Replacements in a minibinder against integration host factor subunit alpha

This site posed a problem of mixed chemistry. Its helices and strands presented leucine, isoleucine and valine side chains beside glutamates, serines and loop backbone. A binder had to cover the nonpolar surface without stranding polar groups that had given up their water. The target was integration host factor subunit alpha from Alphaproteobacteria, part of a DNA-bending protein, and the binder was a helical minibinder of 64 residues.

Target sequence: MSDRTVTRADLAEAVFRKIGLSRTESAYLVESILEEICATIARGESVKISSFGSFLVRDKNERVGRNPKTGEEVPISPRRVTVFKPSNVMKERILAAHMARTEEGVLKAAE

Starting design: SEEELRREIEALGEKYPGLPFGEFLKEMAKFLRRLRPSPKRIGEIGRMIMREYIRMQREAAEAQ

Modelled complex:
């Protein structure tokens, strides 16, 4: 079983095969898409990709925290975090793929 | 041209609100093959495509 991380190069290969752009064109396209998503999030704006999910931006207010080593109260500065929320379509696809894999495994075990 | 590409992107969004990104990209690839841009130019166009897609998805959500 392949247990590997999908990389930017793997995405470019998929674009090459499914879209029909050259390998070099596909690499530039993938990079530019990812850069625009990053730039949008950096501006504090969310990114919604239909049937895939949303990258949400959350601003954390300044608050008082506690140093876990000393117990001393310290300020926690404001920060910006990114949260990915899968779409219902994506959740359904993940579940369906899991169930298909489970069914196949049961059939092979019965052999 | 850039203006023609921008118009086609807007037309696609108007025709199919909420279009999955893969289908959007396939339609845009048809125009890219006609334009025959350099690989570096593809990068510039890709950012414009993604920017317009993000904008259209936001506007579609607000129209609800």
């Amino acid at each position: 079983m392949s247990d590997r991380t999908v990389t930017r190069a793997d995405l470019a290969e998929a674009v090459f095969r499914k879209i029909g752009l050259s390998r070099t064109e596909s690499a530039y396209l993938v990079e530019s898409i990812l850069e625009e998503i990053c730039a949008t999030i950096a501006r504090g704006e969310s990114v919604k990709i239909s049937s895939f999910g949303s990258f949400l931006v959350r601003d954390k207010n300044e608050r008082v925290g506690r140093n876990p080593k000393t117990g001393e109260e310290v300020p926690i500065s404001p920060r910006r975090v990114t949260v990915f929320k899968p779409s219902n379509v994506m959740k359904e696809r993940i579940l369906a793929a899991h169930m298909a894999r489970t069914e196949e495994g049961v059939l092979k075990a019965a052999e | 041209s850039e203006e023609e590409l921008r118009r086609e992107i807007e037309a696609l969004g108007e025709k199919y609100p909420g279009l999955p990104f893969g289908e959007f990209l396939k339609e845009m690839a048809k125009f890219l093959r006609r334009l025959r841009p350099s690989p570096k130019r593809i990068g510039e166009i890709g950012r414009m495509i993604m920017r317009e897609y993000i904008r259209m998805q936001r506007e579609a959500a607000e129209a609800q």

All structures and effects described here were computed, with predicted complexes judged at their interface, and none was measured. In the starting model, the binder's second helix lay against target Ile19, Leu21, Ile33 and Ile49, while its third ran from target Thr24 to the strand around Lys48. Every replacement was made in the binder, and each trial was built on and compared with the best design so far.

Trial 1, p.Met50Leu in the third helix, was predicted to weaken binding greatly. Binder Met50 had rested against target Ile33, Glu36, Ile37 and Ile49. The leucine variant could not be placed with confidence, so its contacts were unknown. A shorter, branched side chain may have fitted this patch less well than flexible methionine. The starting design was kept.

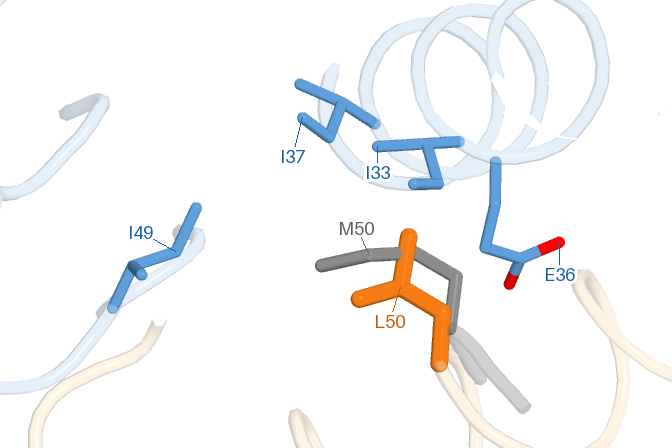
Close-up of p.Met50Leu with target Ile33, Glu36, Ile37 and Ile49, showing the old side chain in gray, the new one in orange and target residues in blue. Only one of the repeated predictions is pictured each time, with dashes for its possible hydrogen bonds; the description keeps to bonds found in a majority of the models.

Trial 2, p.Arg6Gln in the first helix, improved predicted binding. Neither arginine nor glutamine made a lasting contact with the target, so the contacts did not explain the gain from removing this positive charge. The Gln6 variant became the best design so far.

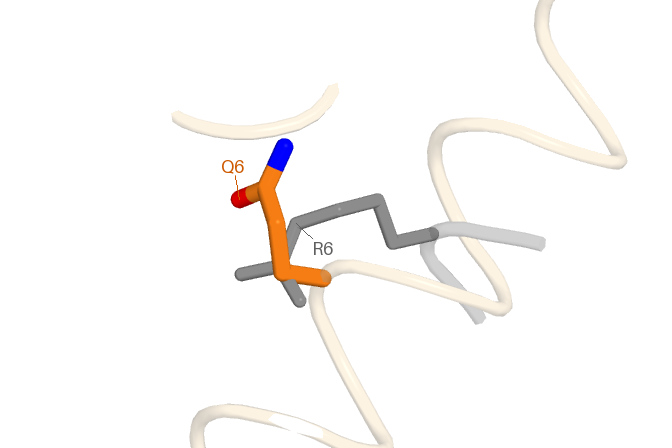
Close-up of p.Arg6Gln, with no target residue near enough to draw.

In trial 3, p.Met56Arg left predicted binding essentially unchanged. This third-helix position did not consistently touch the target with either side chain, which probably explained why it tolerated a charge. The replacement was not kept.

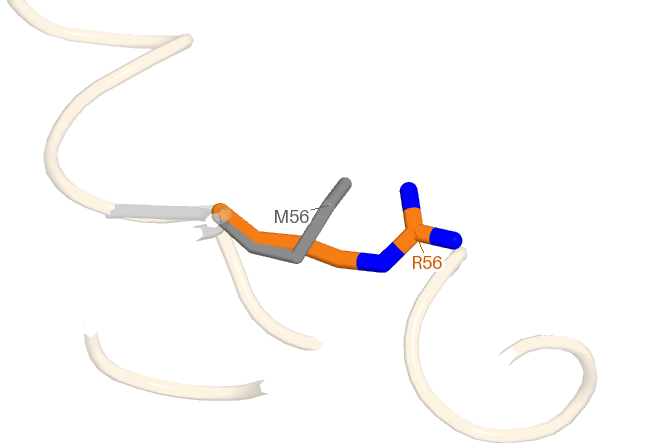
Close-up of p.Met56Arg, with no target residue within drawing range.

Trial 4, p.Ile42Val in the third helix, was predicted to strengthen binding. Isoleucine had touched target Glu25 and Leu29, whereas valine, one carbon smaller, touched only Glu25. Elsewhere, binder Lys40 met target Tyr28, the backbone of binder Gly43 formed a hydrogen bond to target Ser32, and binder Arg47 packed against target Glu36. Less bulk may have let the helix settle closer. Val42 was carried forward with Gln6.

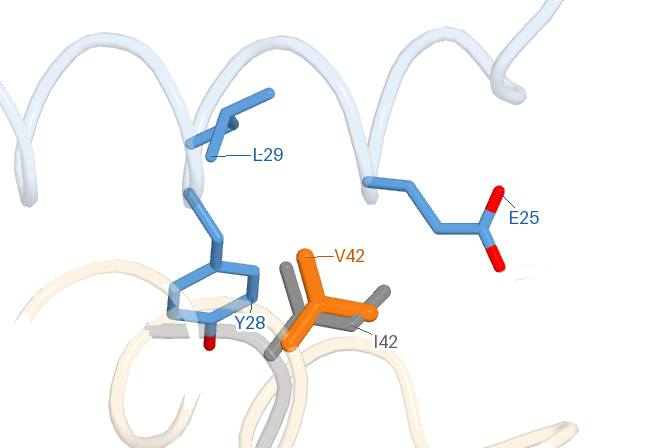
Close-up of p.Ile42Val with target Glu25, Tyr28 and Leu29.

Trial 5 combined p.Leu19Val and p.Phe21Tyr, and predicted binding was reduced. Binder position 19, in a loop, and position 21, in the second helix, both kept their backbone hydrogen bonds to target Ser50. Tyr21 still touched target Ile49 but lacked phenylalanine's contact with Ile33, while binder Met50 regained Ile49. A hydroxyl may have been unwelcome among isoleucines, although the two replacements could not be separated. Neither was kept.

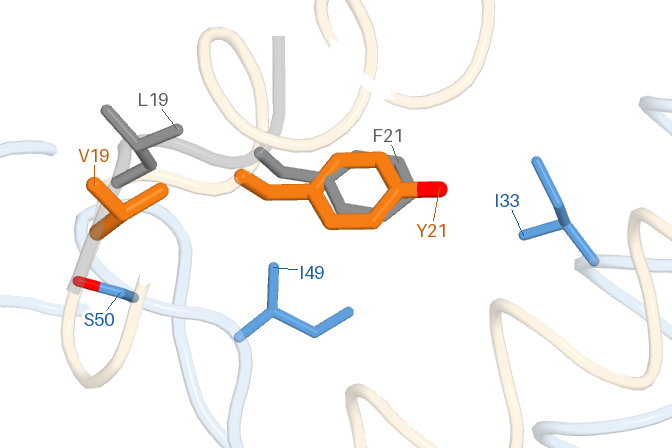
Close-up of p.Leu19Val and p.Phe21Tyr with target Ile33, Ile49 and Ser50.

The replacement in trial 6, p.Phe21Leu, was expected to hurt binding. Leucine held on to target Ile49 but not Ile33, and the backbone hydrogen bonds from binder positions 19 and 21 to target Ser50 disappeared. Binder Gln57 bonded to the Ser50 backbone instead. Nonpolar character alone seemed insufficient, suggesting that the ring's size and shape mattered. Phe21 stayed.

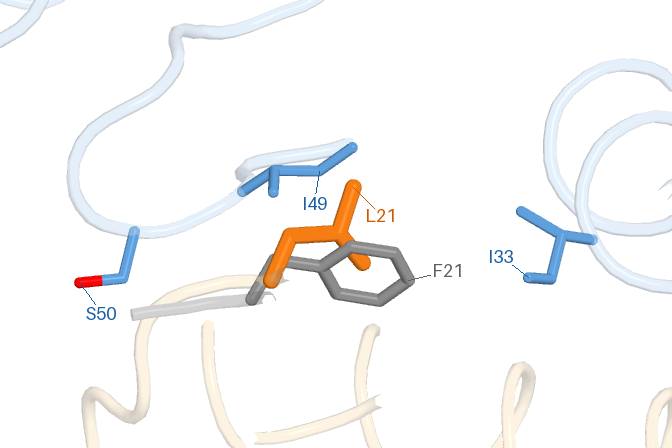
Close-up of p.Phe21Leu with target Ile33, Ile49 and Ser50.

Trial 7 repeated p.Met50Leu, now alongside Gln6 and Val42, and it was predicted to weaken binding. Leucine touched target Ile33 and Glu36 but missed Ile37, which methionine had reached. Binder Phe21 also lost target Ile33. This supported the inference that the patch suited a long, unbranched side chain, and Met50 was retained.

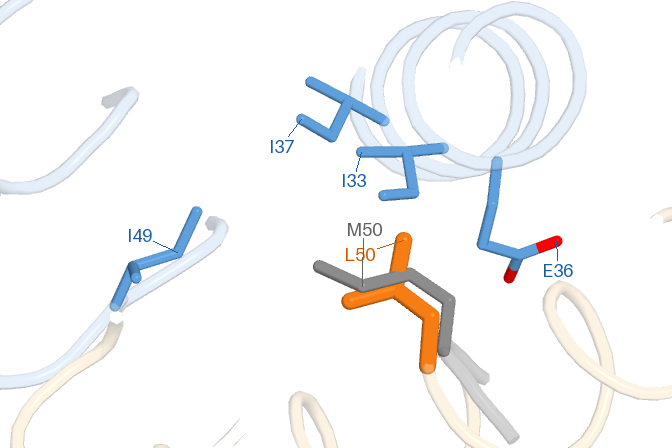
Close-up of p.Met50Leu with target Ile33, Glu36, Ile37 and Ile49.

With p.Gln57Thr in trial 8, predicted binding stayed about the same. Threonine, in the third helix, lay against target Lys48 as glutamine had. Binder Met28 gained target Leu29, while binder Leu19 lost its backbone hydrogen bond to target Ser50. Either polar side chain appeared adequate here, and the replacement was not adopted.

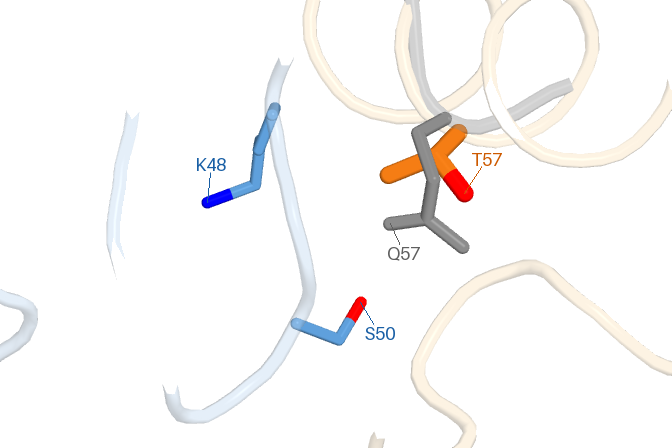
Close-up of p.Gln57Thr with target Lys48 and Ser50.

Trial 9, p.Arg47Glu in the third helix, reduced predicted binding. Arginine had lain along target Ser32, Glu35 and Glu36 and formed a salt bridge with Glu36. Glutamate kept only the Ser32 contact. Reversing the charge removed an attraction and probably added repulsion from the acidic target helix. Arg47 remained.

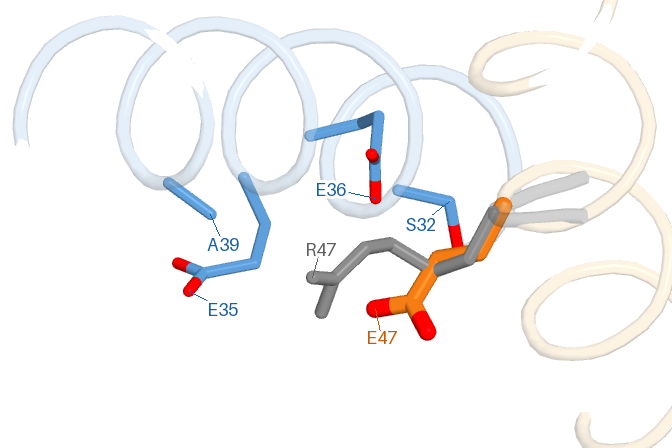
Close-up of p.Arg47Glu with target Ser32, Glu35, Glu36 and Ala39.

In trial 10, p.Leu19Asn was expected to hurt binding. The backbone hydrogen bond from this binder loop to target Ser50 gave way to a glancing contact, and binder Phe21 lost its own bond to Ser50. Packing of binder Lys40 on target Tyr28 and binder Arg47 on target Glu36 also lapsed. Since Leu19 had met the target through its backbone, its side chain may have served to hold the loop in position. Asparagine was rejected.

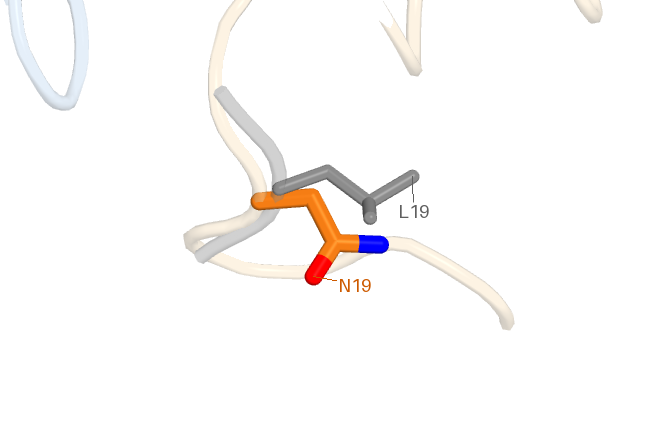
Close-up of p.Leu19Asn, with no target residue close enough to show.

Trial 11, p.Gly43Glu in the third helix, was predicted to weaken binding sharply. Glycine's backbone hydrogen bond to target Ser32 was lost. The new side chain pressed against target Tyr28 and Ser32 and brought its negative charge near target Glu31, while binder Arg47 stopped packing against target Glu36. Bulk and charge repulsion could both have contributed where the helices approached closely. Gly43 was kept.

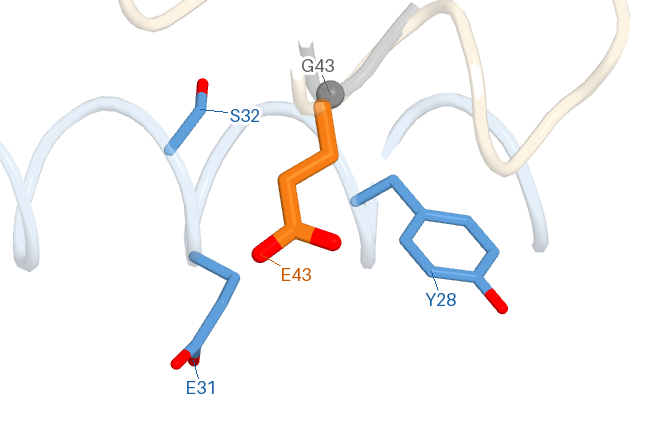
Close-up of p.Gly43Glu with target Tyr28, Glu31 and Ser32.

Trial 12 paired p.Tyr53His with p.Arg58Met in the third helix, and predicted binding was greatly reduced. Tyr53 had packed against target Ile49 and hydrogen-bonded to the Ser50 backbone. Arg58 had formed a salt bridge with target Glu45 and bonded to the Ser46 backbone. Neither new residue held a contact, plausibly because histidine lacked the reach and methionine the charge. The binder Leu19 bond and Arg47 packing on target Glu36 were lost too. The cost could not be divided between the replacements, and both were dropped.

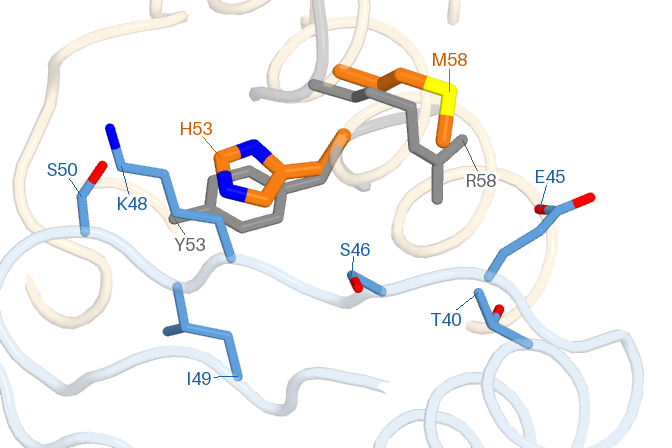
Close-up of p.Tyr53His and p.Arg58Met with target Thr40, Glu45, Ser46, Lys48, Ile49 and Ser50.

For p.Met50His, in trial 13, the prediction was much weaker binding. Methionine had spanned target Ile33, Glu36 and Ile37, but the histidine variant gave no reliable placement. A rigid, polar ring presumably suited this largely nonpolar patch poorly. Met50 again stayed.

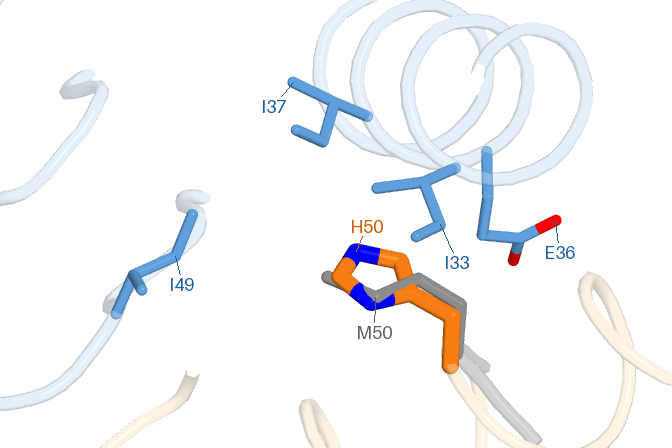
Close-up of p.Met50His with target Ile33, Glu36, Ile37 and Ile49.

Trial 14, p.Ile54Thr in the third helix, was expected to hurt binding badly. Isoleucine had packed against target Val47 in the strand, whereas threonine touched target Thr40 instead. Binder Met28 gained target Leu29, and binder Arg47 lost its packing against target Glu36. The smaller, more polar side chain probably left Val47 poorly covered. Ile54 was retained.

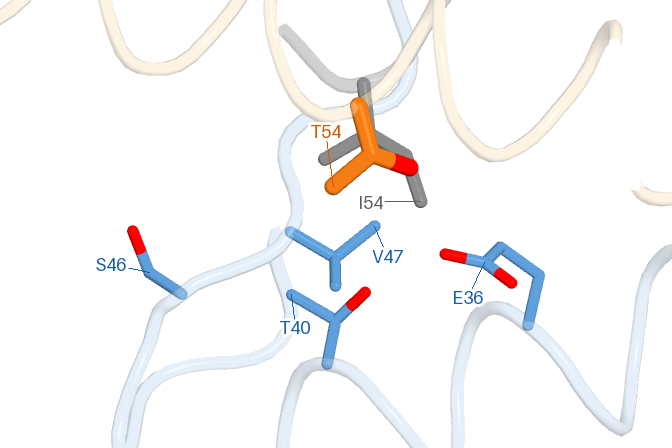
Close-up of p.Ile54Thr with target Glu36, Thr40, Ser46 and Val47.

Together, p.Phe21Leu and p.Arg47Leu in trial 15 greatly reduced predicted binding. Binder Leu21 only grazed target Ile49 and Ser50, and the backbone bonds from positions 19 and 21 were gone. Binder Leu47 touched target Glu36 but could form no salt bridge, and lost Ser32 and Glu35. The decline exceeded that with p.Phe21Leu alone, suggesting an added cost from removing arginine. Neither replacement was kept.

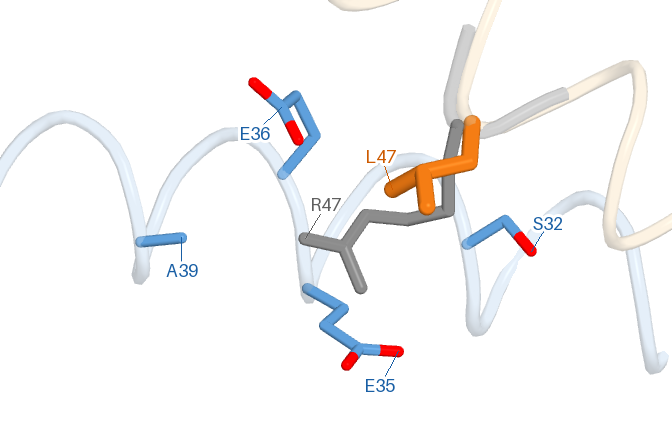
Close-up of p.Arg47Leu with target Ser32, Glu35, Glu36 and Ala39.

Trial 16, p.Arg33Lys in the second helix, left predicted binding effectively unchanged. Lysine preserved the hydrogen bond to the backbone of target Ile19 and added contact with target Leu21. Either long, positive donor seemed able to serve, and Arg33 stayed.

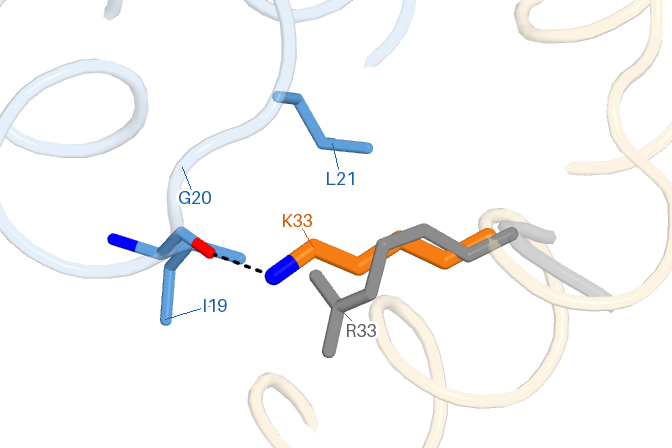
Close-up of p.Arg33Lys with target Ile19, Gly20 and Leu21.

In trial 17, p.Leu32Val and p.Gln57Phe were jointly predicted to weaken binding substantially. Binder Leu32, in the second helix, had brushed target Leu21 and Leu29, and valine brushed only Leu21. Phe57 touched target Ser50 where glutamine had touched Lys48. The hydrogen bonds from binder Gly43 to target Ser32 and binder Arg58 to target Ser46 vanished, as did Arg47 packing on target Glu36. The third helix may have shifted, but neither replacement could be singled out. Both were discarded.

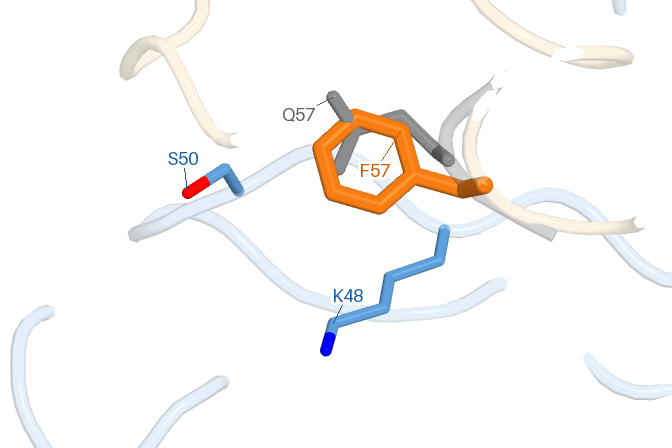
Close-up of p.Gln57Phe with target Lys48 and Ser50.

Trial 18, p.Phe21Thr, reduced predicted binding. Threonine only skimmed target Ile49, Ser50 and Phe52, losing phenylalanine's packing and backbone bond. Binder Met28 and Met50 gained target Leu29 and Ile49, respectively, while binder Lys40 and Arg47 lost packing on target Tyr28 and Glu36. Like leucine, threonine apparently could not fill the space of the ring. Phe21 remained.

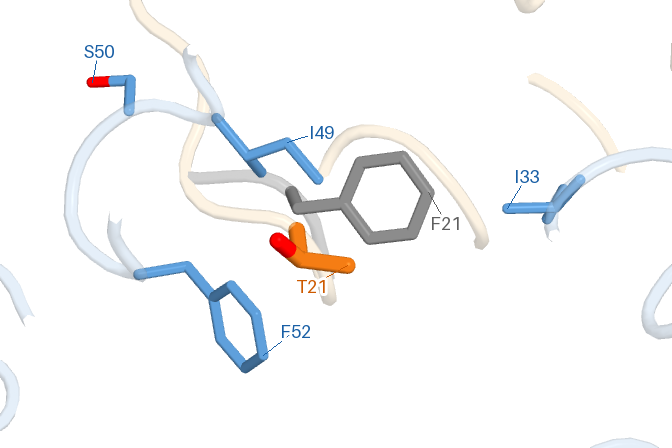
Close-up of p.Phe21Thr with target Ile33, Ile49, Ser50 and Phe52.

Trial 19 combined p.Pro17Phe and p.Pro37Val, both in loops, and was predicted to strengthen binding. Position 17 made no stable target contact before or after, and position 37 only brushed target Glu25 in both forms. Elsewhere, binder Met28 and Leu32 packed against target Leu29 and binder Met50 regained target Ile49, although binder Phe21 lost target Ile33. Removing prolines may have let the helices adjust, but neither replacement was tested alone. Both were kept.

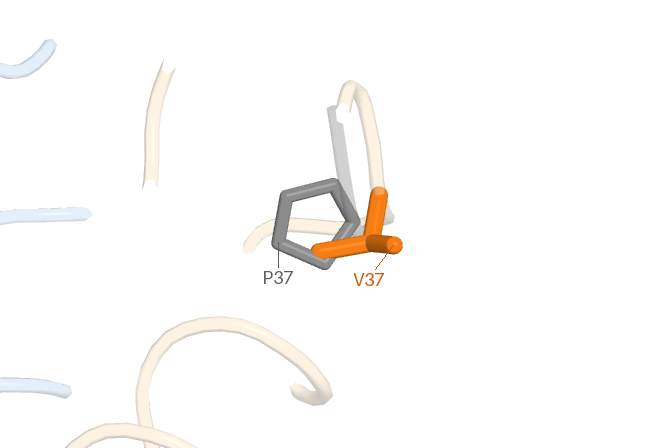
Close-up of p.Pro37Val, with no target residue near enough to appear.

The best design overall carried p.Arg6Gln, p.Pro17Phe, p.Pro37Val and p.Ile42Val. Its predicted binding was far better than that of the starting design, and its interface was modelled with confidence.

Final design: SEEELQREIEALGEKYFGLPFGEFLKEMAKFLRRLRVSPKRVGEIGRMIMREYIRMQREAAEAQ

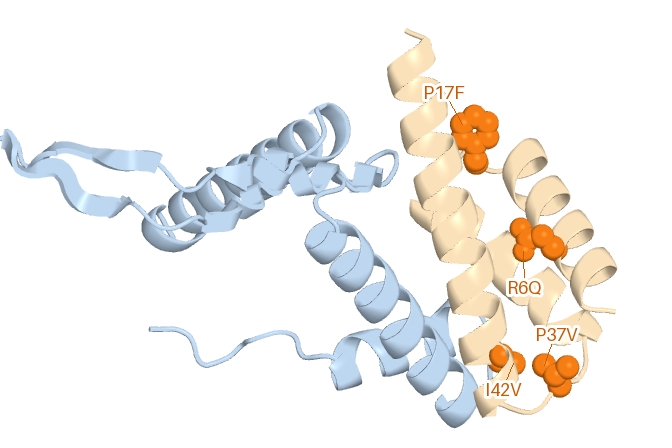
The whole final complex, with the target in pale blue, the binder in pale orange and side chains that differ from the start as orange spheres.

The predictions favored a nonpolar center with closely matched shapes. Binder position 50 did best with flexible methionine against target Ile33, Ile37 and Ile49, position 21 with phenylalanine against target Ile49, and position 54 with isoleucine against target Val47. Along the target helix bearing Glu25 and Ser32, small residues were preferred: valine at binder position 42 and glycine at 43. Leucine at binder position 19 appeared to support the backbone bonds to target Ser50.

Around that center, the predictions favored positive charge facing the target's glutamates, with binder Arg47 at Glu35 and Glu36, Arg51 at Glu36 and Arg58 at Glu45. Binder Tyr53 and Arg33 supplied hydrogen bonds to the target backbone. Arg51 was never varied, and Tyr53 and Arg58 were varied only together. Lysine at binder position 33, arginine at 56 and threonine at 57 were tolerated, while gains came from trimming position 42 and from positions with little or no direct contact. The predictions argued against glutamate at binder positions 43 and 47, asparagine at 19, and smaller or more polar side chains at 21, 50 and 54.